A phenylalanine sits on a helix of cytochrome c from Sulfurimonas, offering a greasy ring in a patch otherwise rich in lysine and arginine. That patch is the target site for an 85-residue minibinder. Every structure and binding outcome described here is a computational prediction, and none comes from an assay.

Target sequence: MKKIILISVLLTISSSAYAKKIHYFSGQKEYLQQCRVCHGGSSVFVVNYTMKQWEDFMVNNGKDIGLRHINSNQYKAIQAEKKLKPYFETERYQKRLPYMNVFLKRFAKDSTNSPLKK

Starting binder: NELKPEDYSVYMAQMALAESDEEYKEHMVYFMEMLSENPKLKPKKEEIKKYMDERYEYLKNMSKEEKRKYVRENPKEFSIEQFLQ

Co-folded model of the target and the binder:
Amino acid sequence: MKKIILISVLLTISSSAYAKKIHYFSGQKEYLQQCRVCHGGSSVFVVNYTMKQWEDFMVNNGKDIGLRHINSNQYKAIQAEKKLKPYFETERYQKRLPYMNVFLKRFAKDSTNSPLKK
Amino acid sequence: NELKPEDYSVYMAQMALAESDEEYKEHMVYFMEMLSENPKLKPKKEEIKKYMDERYEYLKNMSKEEKRKYVRENPKEFSIEQFLQ
């Protein structure tokens, strides 16, 4: 009983101690590096959608929207013309999605704490 | 694509508008990482940090609206170009 409780407490404490806060600067950087080339700045593109719309776009851990890019003739043409590295097929895309999602919602049309609010 | 100089200025403005010391410190952690990735800014990252710390301390007792107005009206104070010679 004591050993089981101690193991449970250690696992909980370890998880909390190593959990990193997701901060929107990281997702903003990812957007600027990977998405801006096609979509423009966050004040032009991201602000056009609500938090709910962004969540809906990113369903299935962003796999649906990722496949839409991969299968898009427009994306393929721009990727070839500008010699862009593959992105939506990579582990980086999946690993960066939680950071991107925080950024997208922070800059969304209906965000109450957007840096774009005047 | 690499971050443009104006992207760093956007981050400087966002840090100046932090709503608490905790938020500012969190912003600074990520901003220092971004500076370290830029060869022109990496040698100056401590100078930039010292500058932003002073700007944040000056602004933090203003109301949210006063801070936004100040940053909007004083863009050169939050421009990374100050450090690119």

The phenylalanine is the target's F25. In the starting model, the binder meets it with Y11, Q14 and M15 from helix 1, and H27 and Y30 from helix 2. Farther out, acidic binder side chains pair with the target's K21, K29, R36 and R106. Each candidate is made from the best design so far, called the parent sequence, and compared with it. Edits always refer to the binder.

The first candidate, Q14F/Y30L/F31M, is predicted to bind far worse. It removes the Q14 amide that hydrogen-bonds to target Q28, along with two aromatic rings near target F25. No reliable bound arrangement emerges, so the damage cannot be traced to one edit.

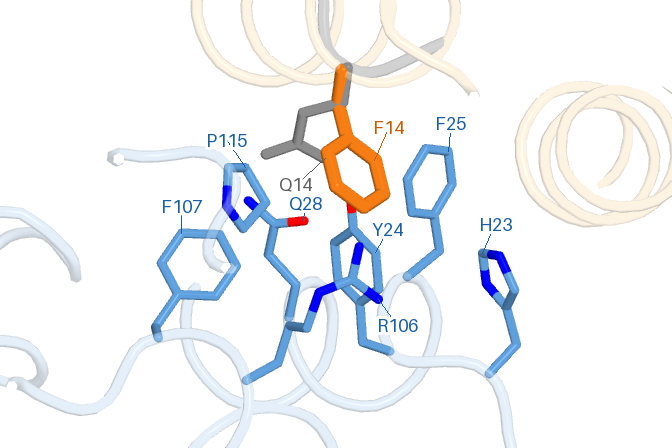
Q14F laid onto the parent's pose near target Y24, F25, Q28 and P115, with the old side chain gray, the new one orange and target residues blue. Here and below, any dashes link polar atoms that lie close in one sampled model; the discussion ignores those that don't recur across predictions.

D7A/Y11Q/E23R is expected to be a much weaker binder. In the parent sequence, D7 and E23 form salt bridges with target R36 and R106, while Y11 lies against target F25. The candidate cannot be placed with confidence, plausibly because it gives up the ring and both bridges while putting a positive charge opposite an arginine.

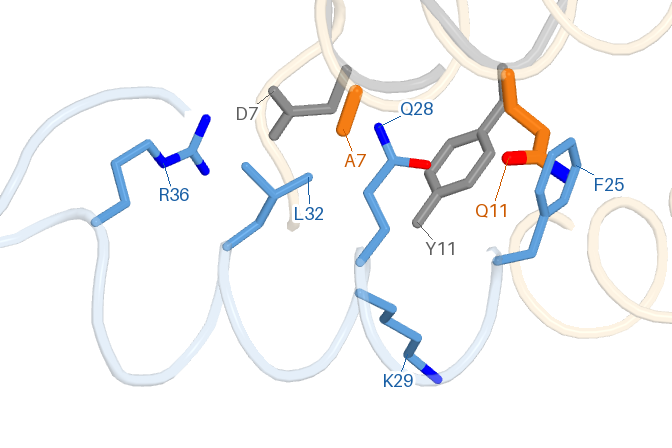
Y11Q and D7A laid onto the parent's pose, with target F25, Q28, K29, L32 and R36.

With H27D alone, the design is predicted to bind better. The helix 2 aspartate keeps the histidine's hydrogen bond to target H23 and its contact with target F25, though it no longer reaches target Y24. Binder F31 now settles against target F25, while some other contacts lapse, including the salt bridge from binder E22 to target K21. A small acid may suit these positively charged surroundings. H27D enters the parent sequence.

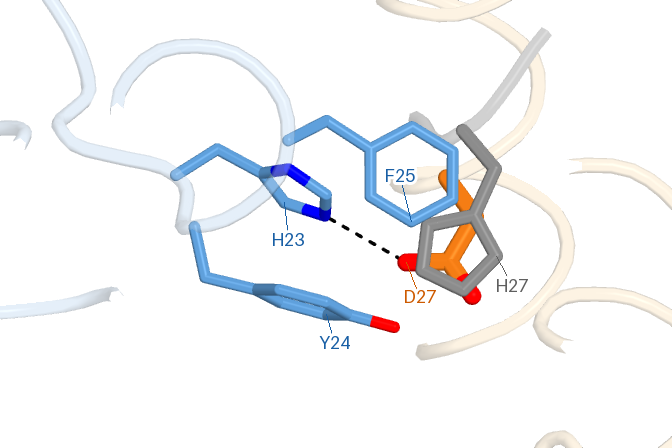
H27D beside target H23, Y24 and F25.

N1D/Y11H/E19S is predicted to bind much worse. Binder Y11 had rested on target F25 and hydrogen-bonded to the target backbone, whereas the histidine bonds to target Y24 and Q28 in a shifted pose. Binder Q14 loses its own bonds to those two residues, and position 1 lets go of target Q33. The smaller, more polar ring may seat helix 1 differently, though it is not tested alone.

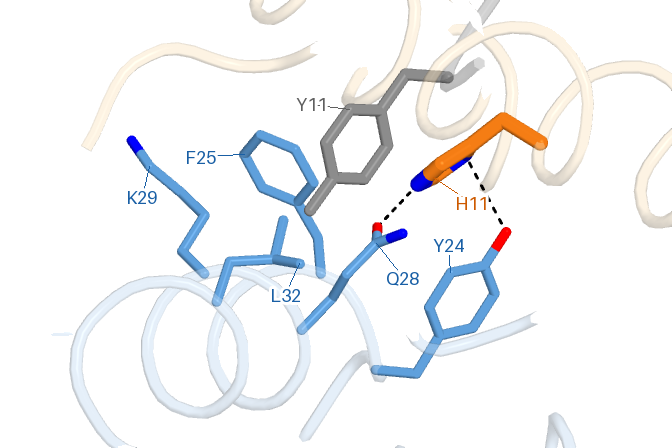
Y11H among target Y24, F25, Q28, K29 and L32.

Combining D7W/E23Q/D27G gives what is expected to be a far weaker binder, with no dependable pose. Three acids disappear, the partners of target R36, R106 and H23 respectively. Glycine may also loosen helix 2.

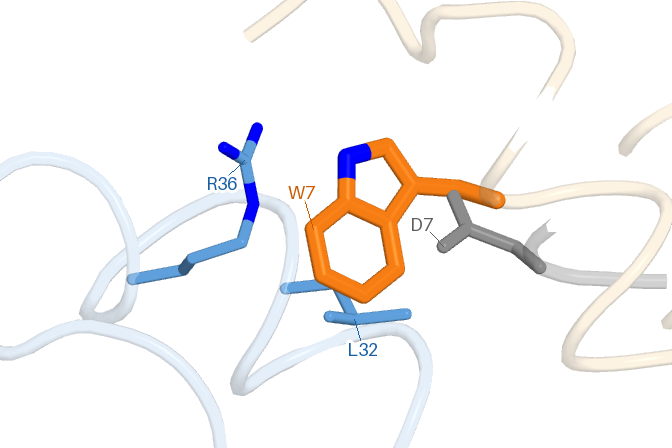
D7W with target L32 and R36.

For L3F/Y11Q/Q14E, the prediction is much worse binding. The parent's L3, in the opening loop, nestles against target K29 and L32, and its Y11 and Q14 both engage target Q28. All three change together, and the resulting complex is too uncertain to show which matters most.

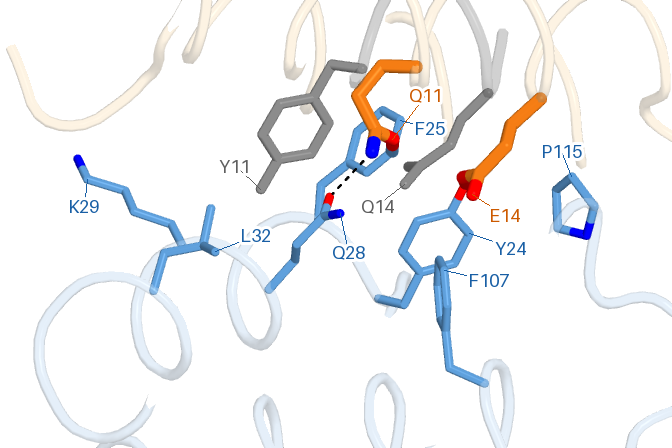
Q14E and Y11Q near target Y24, F25, Q28 and P115.

L3Y/F31H/E65D is expected to be a much weaker binder, again without a trustworthy pose. Binder E65 has no lasting target contact in the parent. The likelier causes are a bulkier residue 3 beside target L32 or a more polar residue 31 beside target F25.

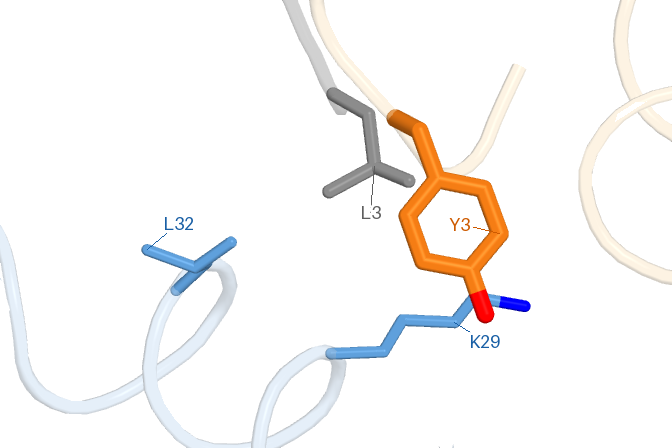
L3Y laid onto the parent's pose, next to target K29 and L32.

The single edit Y11S is predicted to bind far worse. Serine still touches target F25, but loses the tyrosine's contact with target Q28 and its hydrogen bonds to the backbone of target F25 and K29. The binder shifts, and its Q14 loses hydrogen bonds too. Here position 11 is isolated, although the edit cannot separate the value of the ring from that of its hydrogen bonds.

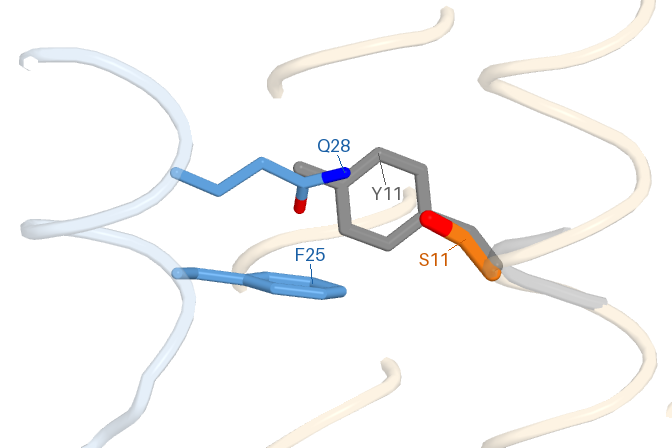
Y11S with target F25 and Q28, the old binder laid onto the new pose.

D21E/E23D/E37D is expected to be a weaker binder. Every charge on helix 2 is preserved, yet positions 23 and 37 lose their salt bridges to target R106 and K29. Position 21 stays out of contact. Aspartate is one carbon shorter than glutamate, which suggests that these bridges depend on reach.

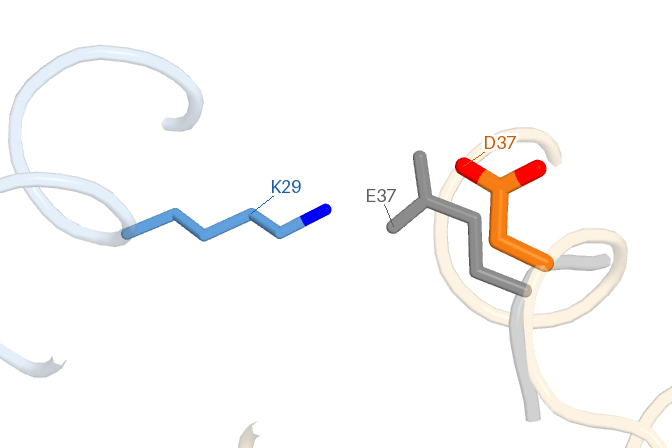
E37D opposite target K29.

E19D is predicted to bind about as well as the parent sequence. Either acid at this loop position only grazes target N113, so there is little to gain or lose. The edit is not kept.

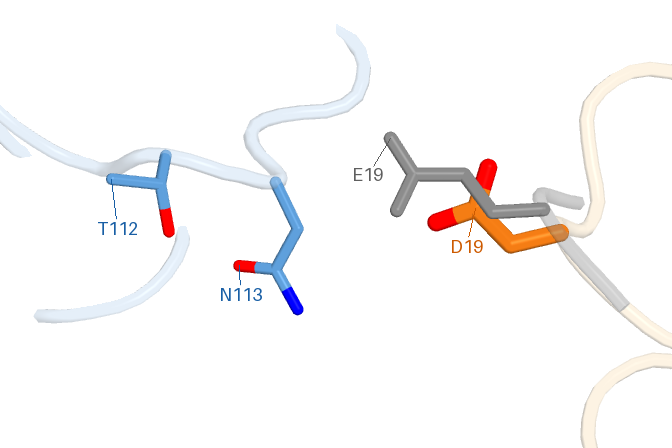
E19D near target T112 and N113.

Y11F/M34I/N74H is expected to be a stronger binder. Phenylalanine keeps the contacts with target F25 and Q28 without the tyrosine's hydrogen bonds. Read alongside Y11S, this suggests that the large hydrophobic ring is what position 11 needs. On helix 2, isoleucine touches target F25 and K29 as methionine did, while position 74 makes no steady target contact. No single edit can take the credit, and all three join the parent sequence.

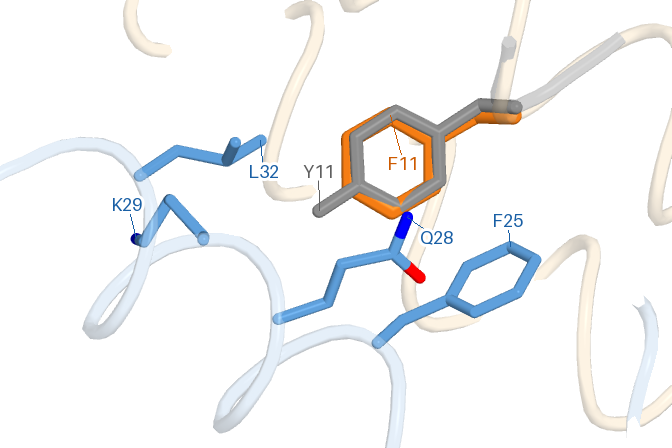
Y11F with target F25, Q28, K29 and L32.

The candidate L3T/Y30N/R68Q is predicted to bind much worse. In the parent, L3 touches target K29 and L32, Y30 lies along target K20, H23 and F25, and R68 on helix 4 hydrogen-bonds to the backbone of target K117 and K118. The pose moves, and none of the replacements holds a steady contact. Losing several separate footholds at once probably explains the drop.

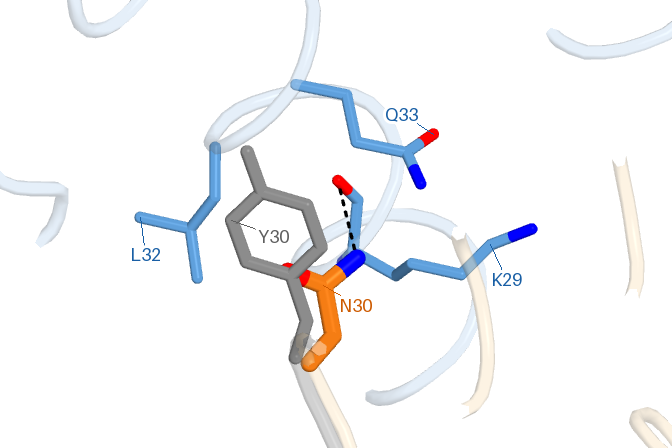
Y30N with target K29, L32 and Q33, the old binder laid onto the new pose.

Y30F leaves predicted binding about the same. The ring still rests against target H23 and F25, but the hydrogen bond to the backbone of target K21 is gone, so that bond appears dispensable. The parent sequence keeps its tyrosine.

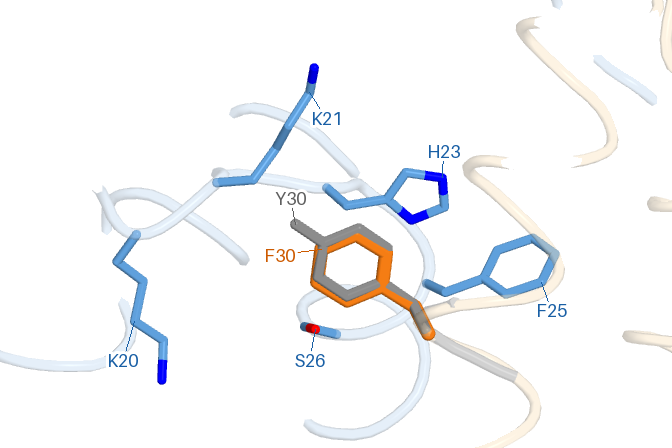
Y30F among target K20, K21, H23 and F25.

L3T/E33D/E37M is expected to be a far weaker binder. Threonine trades the leucine's contacts with target K29 and L32 for a hydrogen bond to target Q33. Helix 2 loses its salt bridges to target K20 and K29, and binder Q14 and F31 both come away from target F25. The new polar contact seems poor compensation.

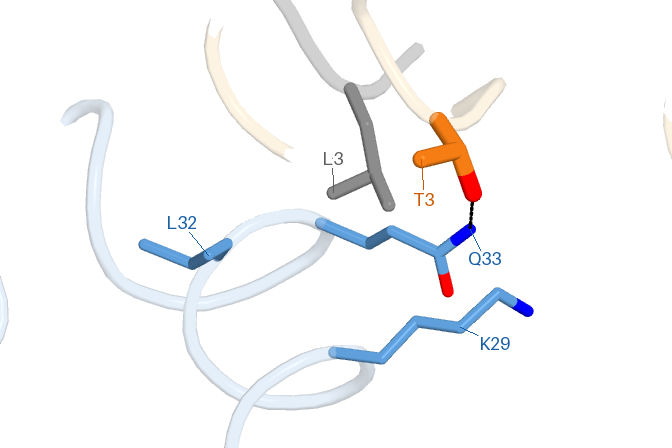
L3T near target K29, L32 and Q33.

With N1Q/Q14H/Y30W, the design is predicted to bind worse. Position 1 still meets target Q33, and H14 keeps the hydrogen bond to target Q28 while adding contact with target F107. The tryptophan stays on target H23 and F25, exchanging target K20 and K21 for S26 and Y99. These contacts do not clearly explain the decline.

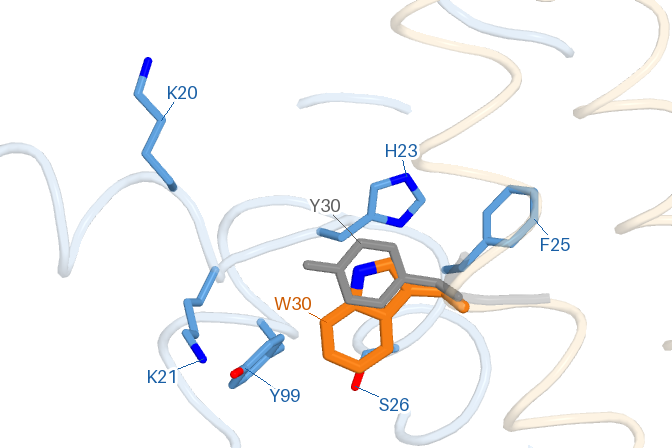
Y30W with target H23, F25, S26 and Y99.

V10A/Y30E/E81K is predicted to bind better. Glutamate preserves the tyrosine's contacts with target H23 and F25, though not those with target K20 and K21. Position 10 only brushes target Q28 before and after, and position 81 has no steady partner. An extra acid may suit the nearby lysines, but no new salt bridge appears and the source of the gain is unresolved. All three edits pass into the parent sequence.

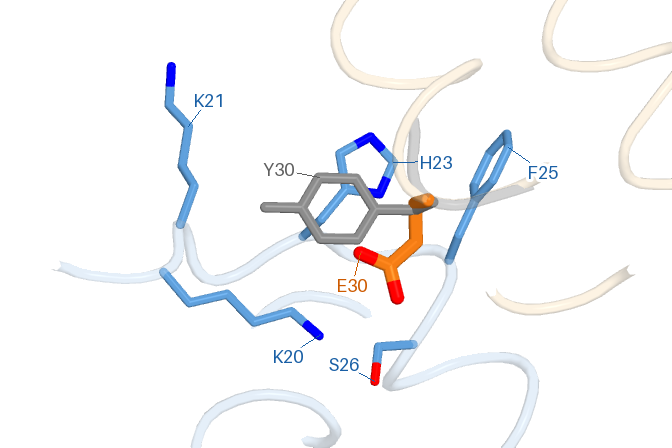
Y30E among target K20, K21, H23 and F25.

I34K is expected to make a much weaker binder. The isoleucine sits against target F25, and with lysine there no convincing complex is found. The likely problem is a charge placed in a hydrophobic contact, close to the target's own positive K29.

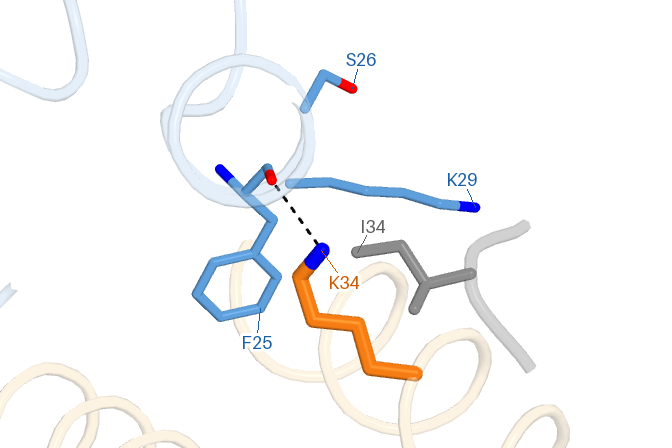
I34K beside target F25, S26 and K29.

K4D/A10H/E37W is predicted to bind far worse. Replacing binder K4 might ease repulsion from target R36, but the candidate also removes the E37 salt bridge to target K29 and adds bulk near target Q28. Its placement is too uncertain to separate these effects.

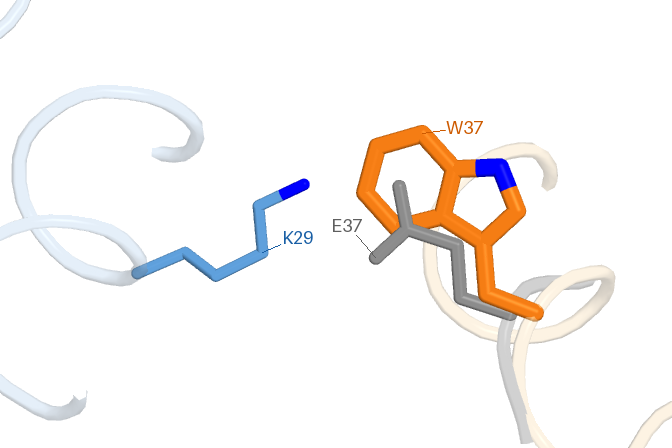
E37W laid onto the parent's pose, opposite target K29.

The best design overall carries V10A/Y11F/H27D/Y30E/M34I/N74H/E81K. It is expected to be a much stronger binder than the starting design, and its interface is modelled with confidence.

Final binder: NELKPEDYSAFMAQMALAESDEEYKEDMVEFMEILSENPKLKPKKEEIKKYMDERYEYLKNMSKEEKRKYVREHPKEFSIKQFLQ

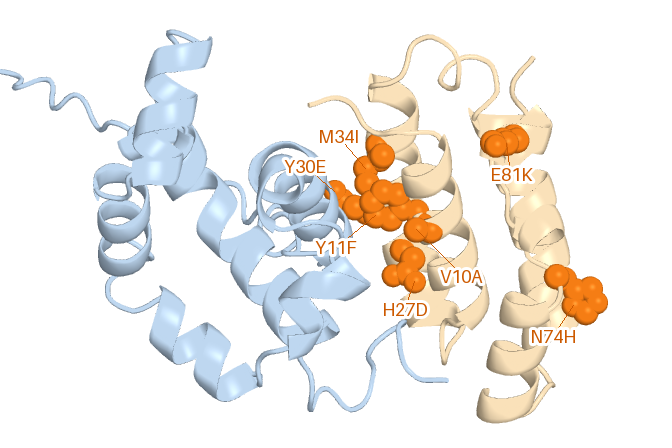
The whole final complex, with the target pale blue, the binder pale orange and the side chains that differ from the start as orange spheres.

The predictions favor a binder that surrounds target F25 with hydrophobic side chains: a phenyl ring at position 11, supported by M15, F31 and a nonpolar residue such as isoleucine at 34. Beside this core, binder Q14 hydrogen-bonds to target Y24 and Q28, and aspartate is preferred to histidine at 27, facing target H23. Position 30 is more accommodating, with tyrosine, phenylalanine and glutamate all compatible with good predicted binding.

Around the rim, the favored design matches the target's positive charges with acids: binder D7 to target R36, and binder E23, E26, E33 and E37 to target R106, K21, K20 and K29 respectively. It also retains L3 against target L32 and R68 against the target's tail, although both were changed only alongside other edits. The predictions argue most directly against a small polar residue at 11 or a positive charge at 34, and, from combined edits, against shortening or removing the acids that form the rim's salt bridges.